The target is Protein yippee-like, from Mesangiospermae.

Target sequence: MAEVVGPRIYSCYNCRNHVCLHDDIISKAFQGRHGRAFLFSHAMNIVVGPKEDRQLMTGLHTVADIYCGDCREVLGWKYERAYEETQKYKEGKFIFEKSKITKENW

Starting binder sequence: SKIERELMKFMLEKILEISKKVNGIESMDDAQKFLVQKYSKEAKKKFPGYDEIIEKVAKYLEKEFAKFFSLEGFIAALEKLLQ

The predicted pose of the binder on its target:
């Protein structure tokens, strides 16, 4: 009989609040000036901050920082809008910085 | 060739300008490919009749850019290529 294994959870590095799932990773290839980041299709138990426009290498985007719902640490950002057609796959998706999340019991 | 150098300079200057203005994290691979494709199209408009040479330059740049995985390293490489 195969055992049922629950979802692989990432938690906030600071307070262990559950914020995203390993199975929701779209890409592990994001990075910038401060380290690696993972693109996720969903996020939980977070607060979306103010929208701001950023000129990225791939054009104008509207983004918002995301905060842990419990401890309010900044964990990454949400892509609110991408103005280049080739970049629209990011819309509604979440970046979590690798250093801001940790595996929860897996 | 002289035209290859002029085309490369045009594309590199545009890519460097944008790279210095960014303020966010990206997939560097996606960003590098996007910029080369965008400015190869602009080069084809500015230098009509040179499409094949422009594509040759674009392929060379994609290969060279793939060696760099950080924004800082990429900017340094662009500046070196422009010298």
């Amino acid at each position: 009989m195969a055992e049922v294994v629950g979802p692989r959870i990432y938690s906030c590095y600071n307070c262990r609040n559950h914020v995203c799932l390993h199975d929701d990773i779209i890409s592990k290839a994001f990075q910038g000036r401060h380290g690696r980041a993972f693109l996720f299709s969903h996020a939980m138990n977070i607060v979306v901050g103010p929208k701001e426009d950023r000129q990225l290498m791939t054009g104008l985007h509207t983004v918002a920082d995301i905060y842990c719902g419990d401890c309010r640490e900044v964990l990454g950002w949400k892509y609110e809008r991408a103005y280049e057609e080739t970049q629209k796959y990011k819309e509604g998706k979440f970046i979590f910085e690798k250093s801001k999340i940790t595996k929860e019991n897996w | 060739s002289k035209i290859e150098r002029e085309l490369m300079k045009f594309m590199l200057e545009k890519i460097l300008e944008i790279s210095k203005k960014v303020n966010g994290i990206e997939s560097m691979d996606d960003a590098q490919k996007f910029l080369v494709q965008k400015y190869s199209k602009e080069a084809k408009k500015k230098f009509p009749g040179y499409d094949e040479i422009i594509e040759k330059v674009a392929k060379y740049l994609e290969k060279e850019f793939a060696k760099f995985f950080s924004l800082e390293g990429f900017i340094a490489a662009l500046e070196k290529l422009l010298q």

Every structure and outcome here reflects a model's prediction of the interface, and none is a lab result.

The first mutant combines E26D, A31M and F69K, and the computed verdict is beneficial. The starting binder has no reliable placement, but this one docks. Its loop residue D26 lies against target F30 and L56, hydrogen-bonds to target Q31, T58 and Y79, and forms a salt bridge with target K90. Binder M31, in helix 2, rests on target M57, while binder K69 only grazes target Q31. Credit cannot be divided, and all three substitutions enter the baseline.

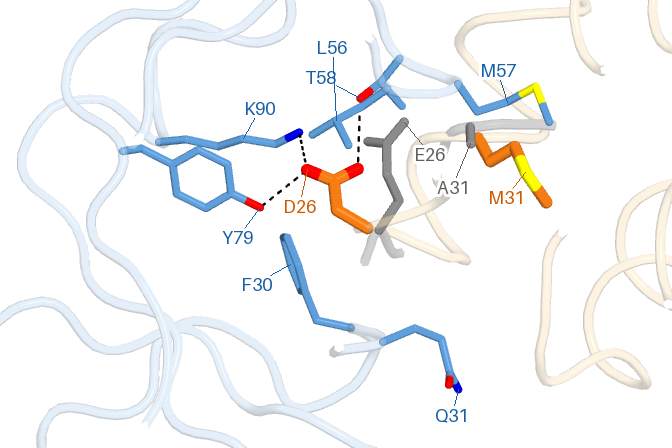
E26D and A31M near target F30, M57, T58 and K90, with old side chains gray, new ones orange and target residues blue. These views use one predicted model apiece and draw its polar contacts as dashes; the text goes by what most predictions agree on, which may be fewer bonds.

F34Y leaves predicted affinity about level. In helix 2, tyrosine keeps phenylalanine's contacts with target T58 and E84 and adds target M57, but its hydroxyl finds no hydrogen-bond partner. The baseline keeps F34.

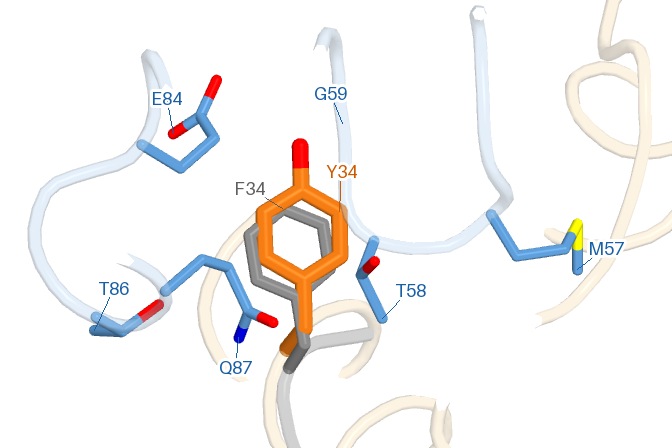
F34Y beside target M57, T58 and E84.

V22I, D30M and M31S together make modelled binding far worse. Binder V22 lay along target Q55, L56 and M57, D30 hydrogen-bonded to target Y89, and M31 covered target M57. The mutant has no trustworthy pose, so the responsible substitution is unknown.

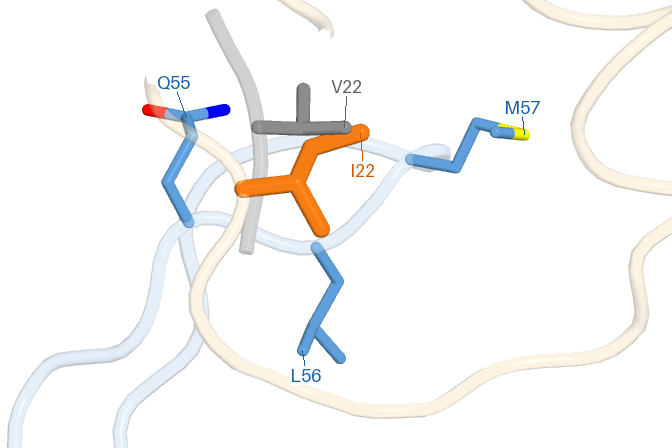
V22I beside target Q55, L56 and M57.

Next to the baseline, I25G is predicted to bind better. The loop gives up isoleucine's contact with target M57 and the pose shifts. The G25 backbone now hydrogen-bonds to target Q31, Y79 and K90, and binder D26 gains bonds to the backbone of target M57 and T58. Glycine's small size and flexibility probably let the loop settle closer, outweighing lost packing by binder S19 and V22. I25G is carried forward.

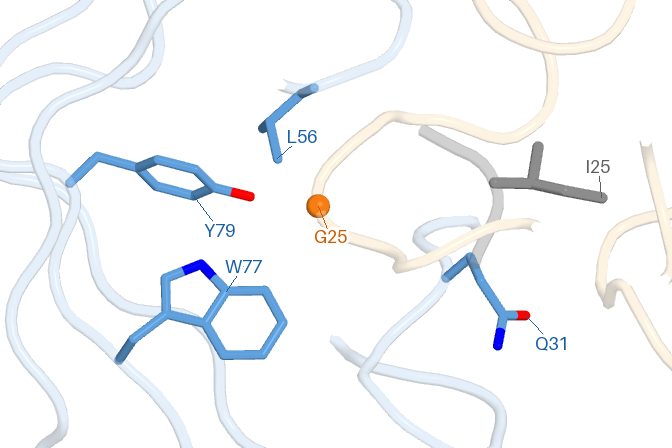
I25G near target Q31, L56, W77 and Y79, with the old binder overlaid on the new pose.

The mutant with D30I, M31V and F34Y is judged detrimental by the prediction. Binder V31 and Y34 both touch target M57 and T58, but I30 cannot make aspartate's hydrogen bond to target Q87. That loss is a plausible cause, though it is not isolated.

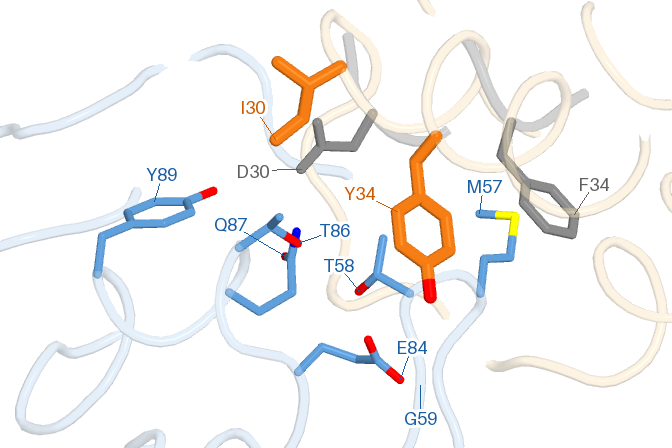
F34Y and D30I near target M57, T58, Q87 and Y89.

K20R, F34I and A43F bring a large gain in predicted affinity. Binder I34 meets both target M57 and T58, where phenylalanine met only M57. Binder V22 returns to target M57, and N23 engages target R54 and the Q55 backbone. Positions 20 and 43 make no stable target contact before or after, but could act through the binder's fold, so I34 cannot take sole credit. All three join the baseline.

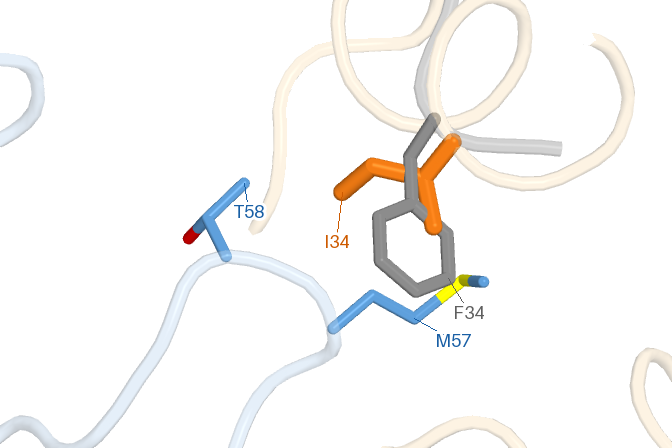
F34I beside target M57 and T58.

G24F, D26F and S70H leave the binder with a far poorer binding prediction. No dependable pose remains. Binder G24 sat close to target G32, R33 and W77, and S70 against target G35 and R36, so larger rings may crowd these spots. Phenylalanine at 26 also cannot supply aspartate's salt bridge or side-chain hydrogen bonds.

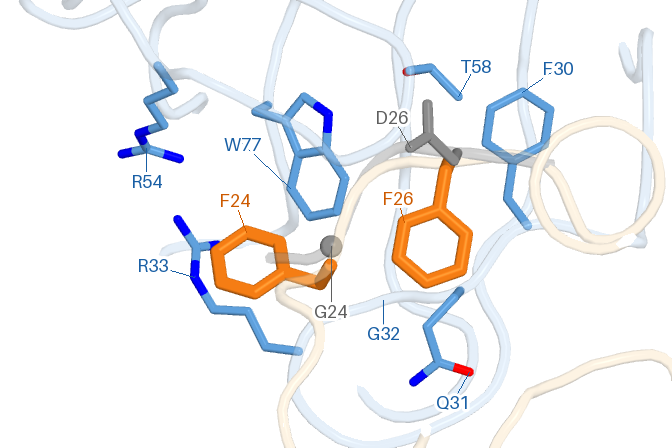
D26F and G24F near target F30, R33, T58 and W77.

Compared with the baseline, D26N is expected to bind far worse. Asparagine has nearly the same shape and still hydrogen-bonds to target T58 and K90. However, the salt bridge and the bonds to the backbone of target M57 and T58 disappear. This single substitution suggests that the site needs a carboxylate, which carries charge and accepts hydrogen bonds through both oxygens.

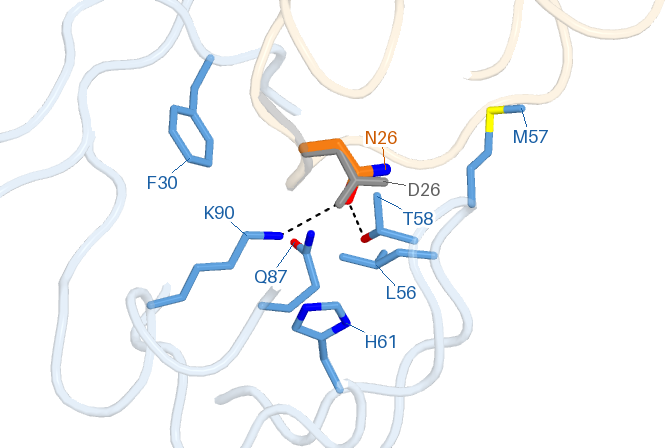
D26N near target M57, T58 and K90.

For I18E, the computed verdict is strongly detrimental. This helix 1 isoleucine only brushes target M57, and glutamate makes no lasting contact. Yet binder N23, M28 and E72 lose packing against target R54, F30 and H34, respectively. The new charge may disturb hydrophobic packing that supports the binding loops.

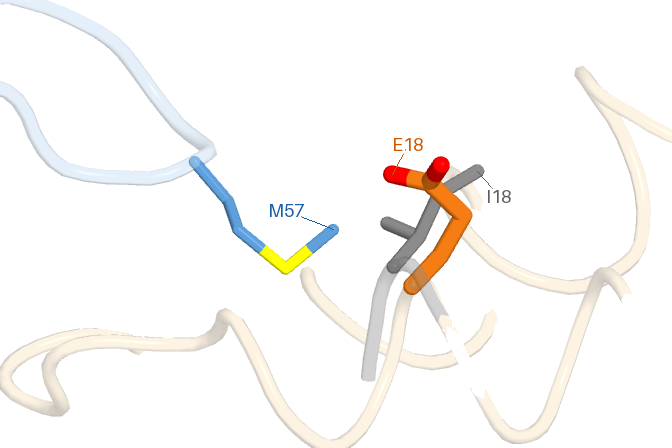
I18E near target M57.

M28I gives a large loss of predicted affinity. Both residues, at the start of helix 2, make a backbone hydrogen bond to target A29 and touch target A29, F30 and Q31. The contacts do not explain the drop, although a β-branched side chain may fit less well than flexible methionine.

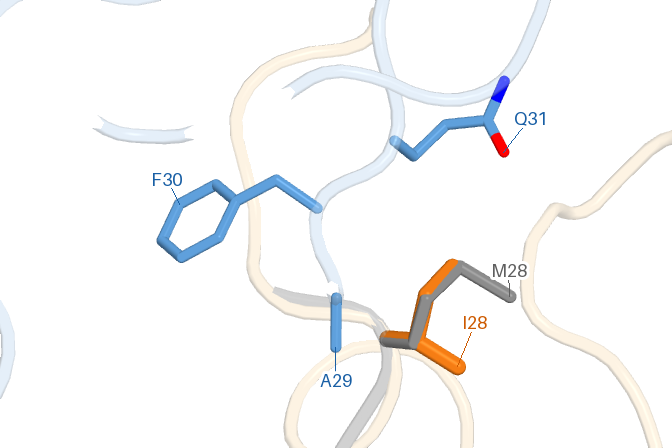
M28I against target A29, F30 and Q31.

G24A makes little difference to modelled binding. Glycine's faint contacts give way to packing against target G32, R33 and W77 and a backbone hydrogen bond to target R54, while binder E72 leaves target H34. A methyl group apparently fits, but the baseline retains G24.

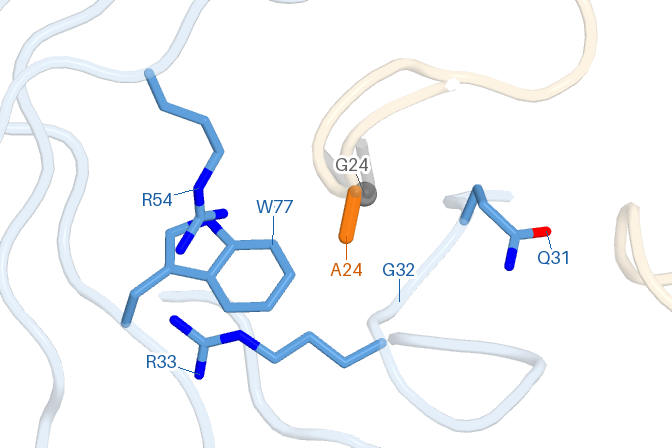
G24A near target G32, R33, R54 and W77.

Set against the baseline, D26T is predicted to bind far worse. The model can no longer place the binder with confidence. Threonine is branched and uncharged, and probably cannot reproduce aspartate's links to target M57, T58 and K90.

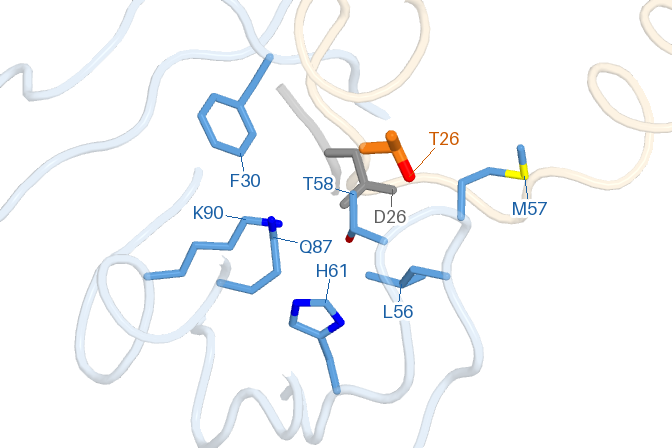
D26T near target M57, T58 and K90.

G25A, M31L and I34V prove strongly detrimental in the prediction. Binder A25 keeps its backbone bonds and adds contact with target L56 and W77, and L31 keeps methionine's partners. The shorter V34 loses target T58, binder N23 loses target R54 and Q55, and L35 leaves target M57. The added methyl at 25 may displace the loop, but the other substitutions could also contribute.

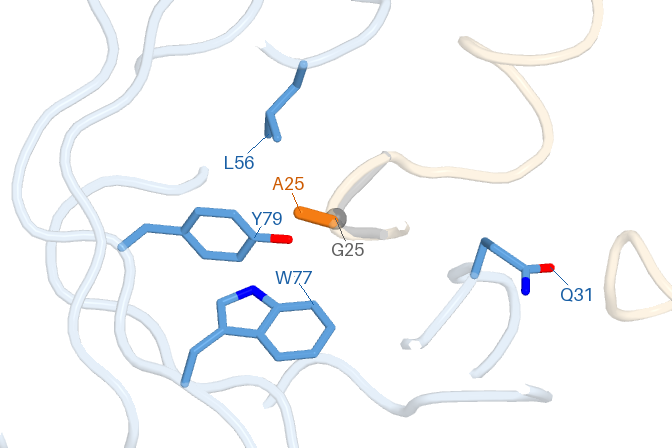
G25A near target Q31, L56, W77 and Y79.

With N23Q, S27D and M28Y, predicted affinity falls steeply. The baseline holds target R54 and Q55 through N23, target F30 through S27, and target A29 to Q31 through M28. With all three altered, the docking becomes uncertain and blame cannot be assigned.

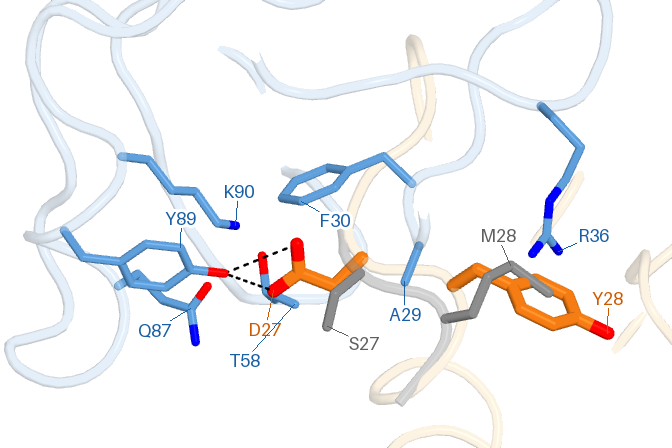
M28Y and S27D near target A29, F30 and R36.

D26E, I34L and L71M make the binder far weaker in the model. Binder E26 preserves the salt bridge and hydrogen bonds, L34 still meets target M57 and T58, and M71, in helix 4, still holds target Q31. The losses lie elsewhere, as binder V22 leaves target M57 and N23 leaves target R54 and Q55. Glutamate's extra length may push the loop out of position, though this is not tested alone.

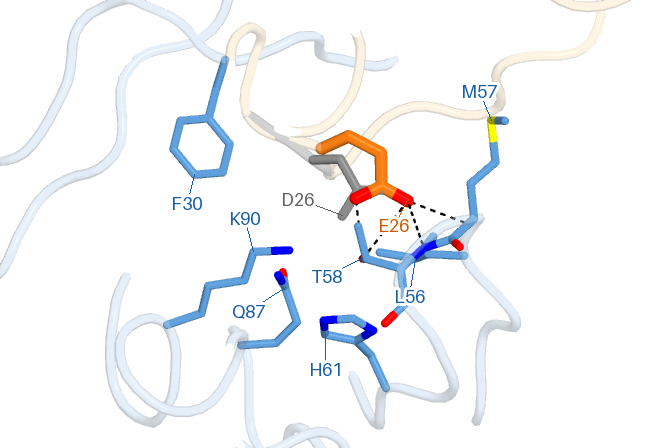
D26E near target M57, T58 and K90.

Relative to the baseline, the mutant with V22A, N23M and D30E is expected to bind about equally well. Binder A22 scarcely reaches target M57, and M23 keeps target R54 but loses the bond to Q55. Binder E30 hydrogen-bonds to target Y89 as well as Q87, which may offset these losses. The baseline stands.

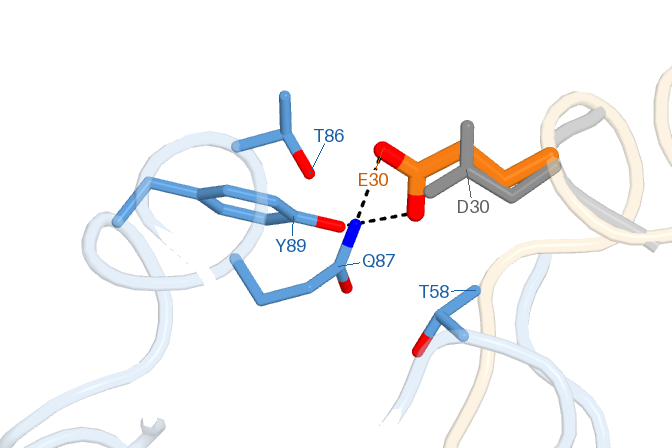
D30E near target Q87 and Y89.

The computed verdict on V22K, N23T and L71S is strongly detrimental. Binder K22 and T23 only skim the stretch from target R54 to M57. Binder S71 adds a hydrogen bond to target Q31, but E72 loses its own, and S70 leaves target G35. Both the loop and the region around helix 4 seem to loosen.

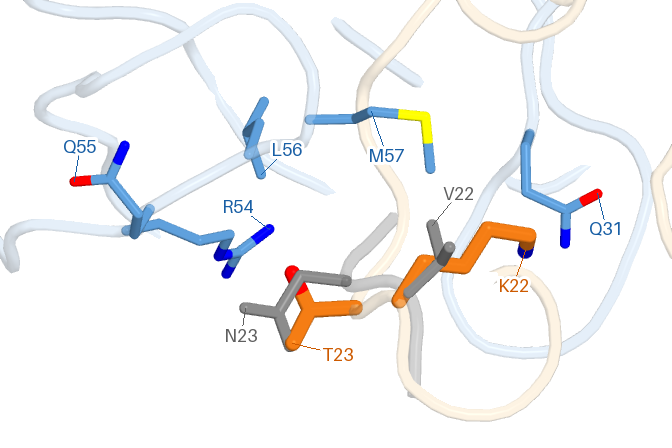
N23T and V22K near target R54, Q55 and M57.

G25Y produces a large drop in predicted affinity. Tyrosine reaches target G32, W77, I95 and E97, even hydrogen-bonding to E97. But the backbone bonds to target Q31 and K90 vanish, as does binder N23's hold on target R54 and Q55. New side-chain contacts apparently cannot repay the loss of a closely seated backbone.

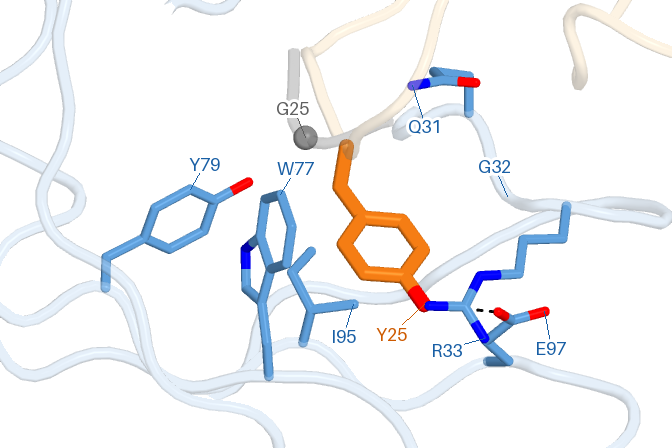
G25Y near target Q31, W77, I95 and E97.

The best design overall carries K20R, I25G, E26D, A31M, F34I, A43F and F69K. It has a confidently modelled interface and is predicted to bind far better than the start.

Final binder sequence: SKIERELMKFMLEKILEISRKVNGGDSMDDMQKILVQKYSKEFKKKFPGYDEIIEKVAKYLEKEFAKFKSLEGFIAALEKLLQ

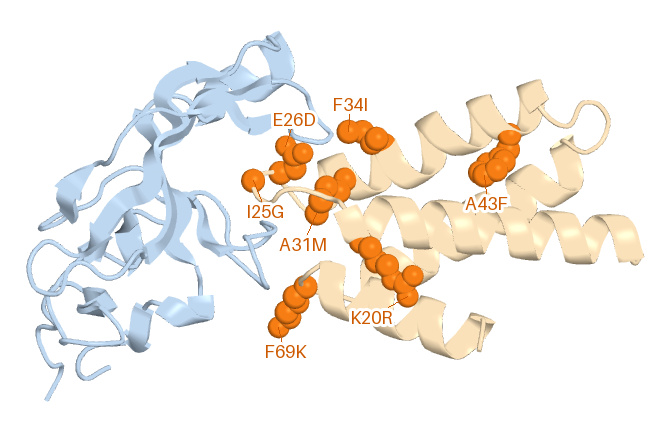
The final complex, with the target pale blue, the binder pale orange and side chains that differ from the start as orange spheres.

For this target, the predictions favor a closely seated binder loop. Glycine at 25 lets the backbone bond to target Q31, Y79 and K90, and aspartate at 26 links target M57, T58 and K90. Around them, the preferred binder has methionine at 28 against target A29 to Q31, hydrophobic residues at 31, 34 and 35 over target M57, and an acidic hydrogen-bond acceptor at 30 facing target Q87. Binder N23 holds target R54 and Q55, while residues 69 to 72 meet target Q31 and H34 to R36.

Position 24 tolerates alanine, and 22 and 23 allow some change, at least alongside D30E. The predictions argue against bulk at 25, a neutral residue at 26, isoleucine at 28 and glutamate at 18, and against extra contacts gained at the cost of the loop's backbone hydrogen bonds.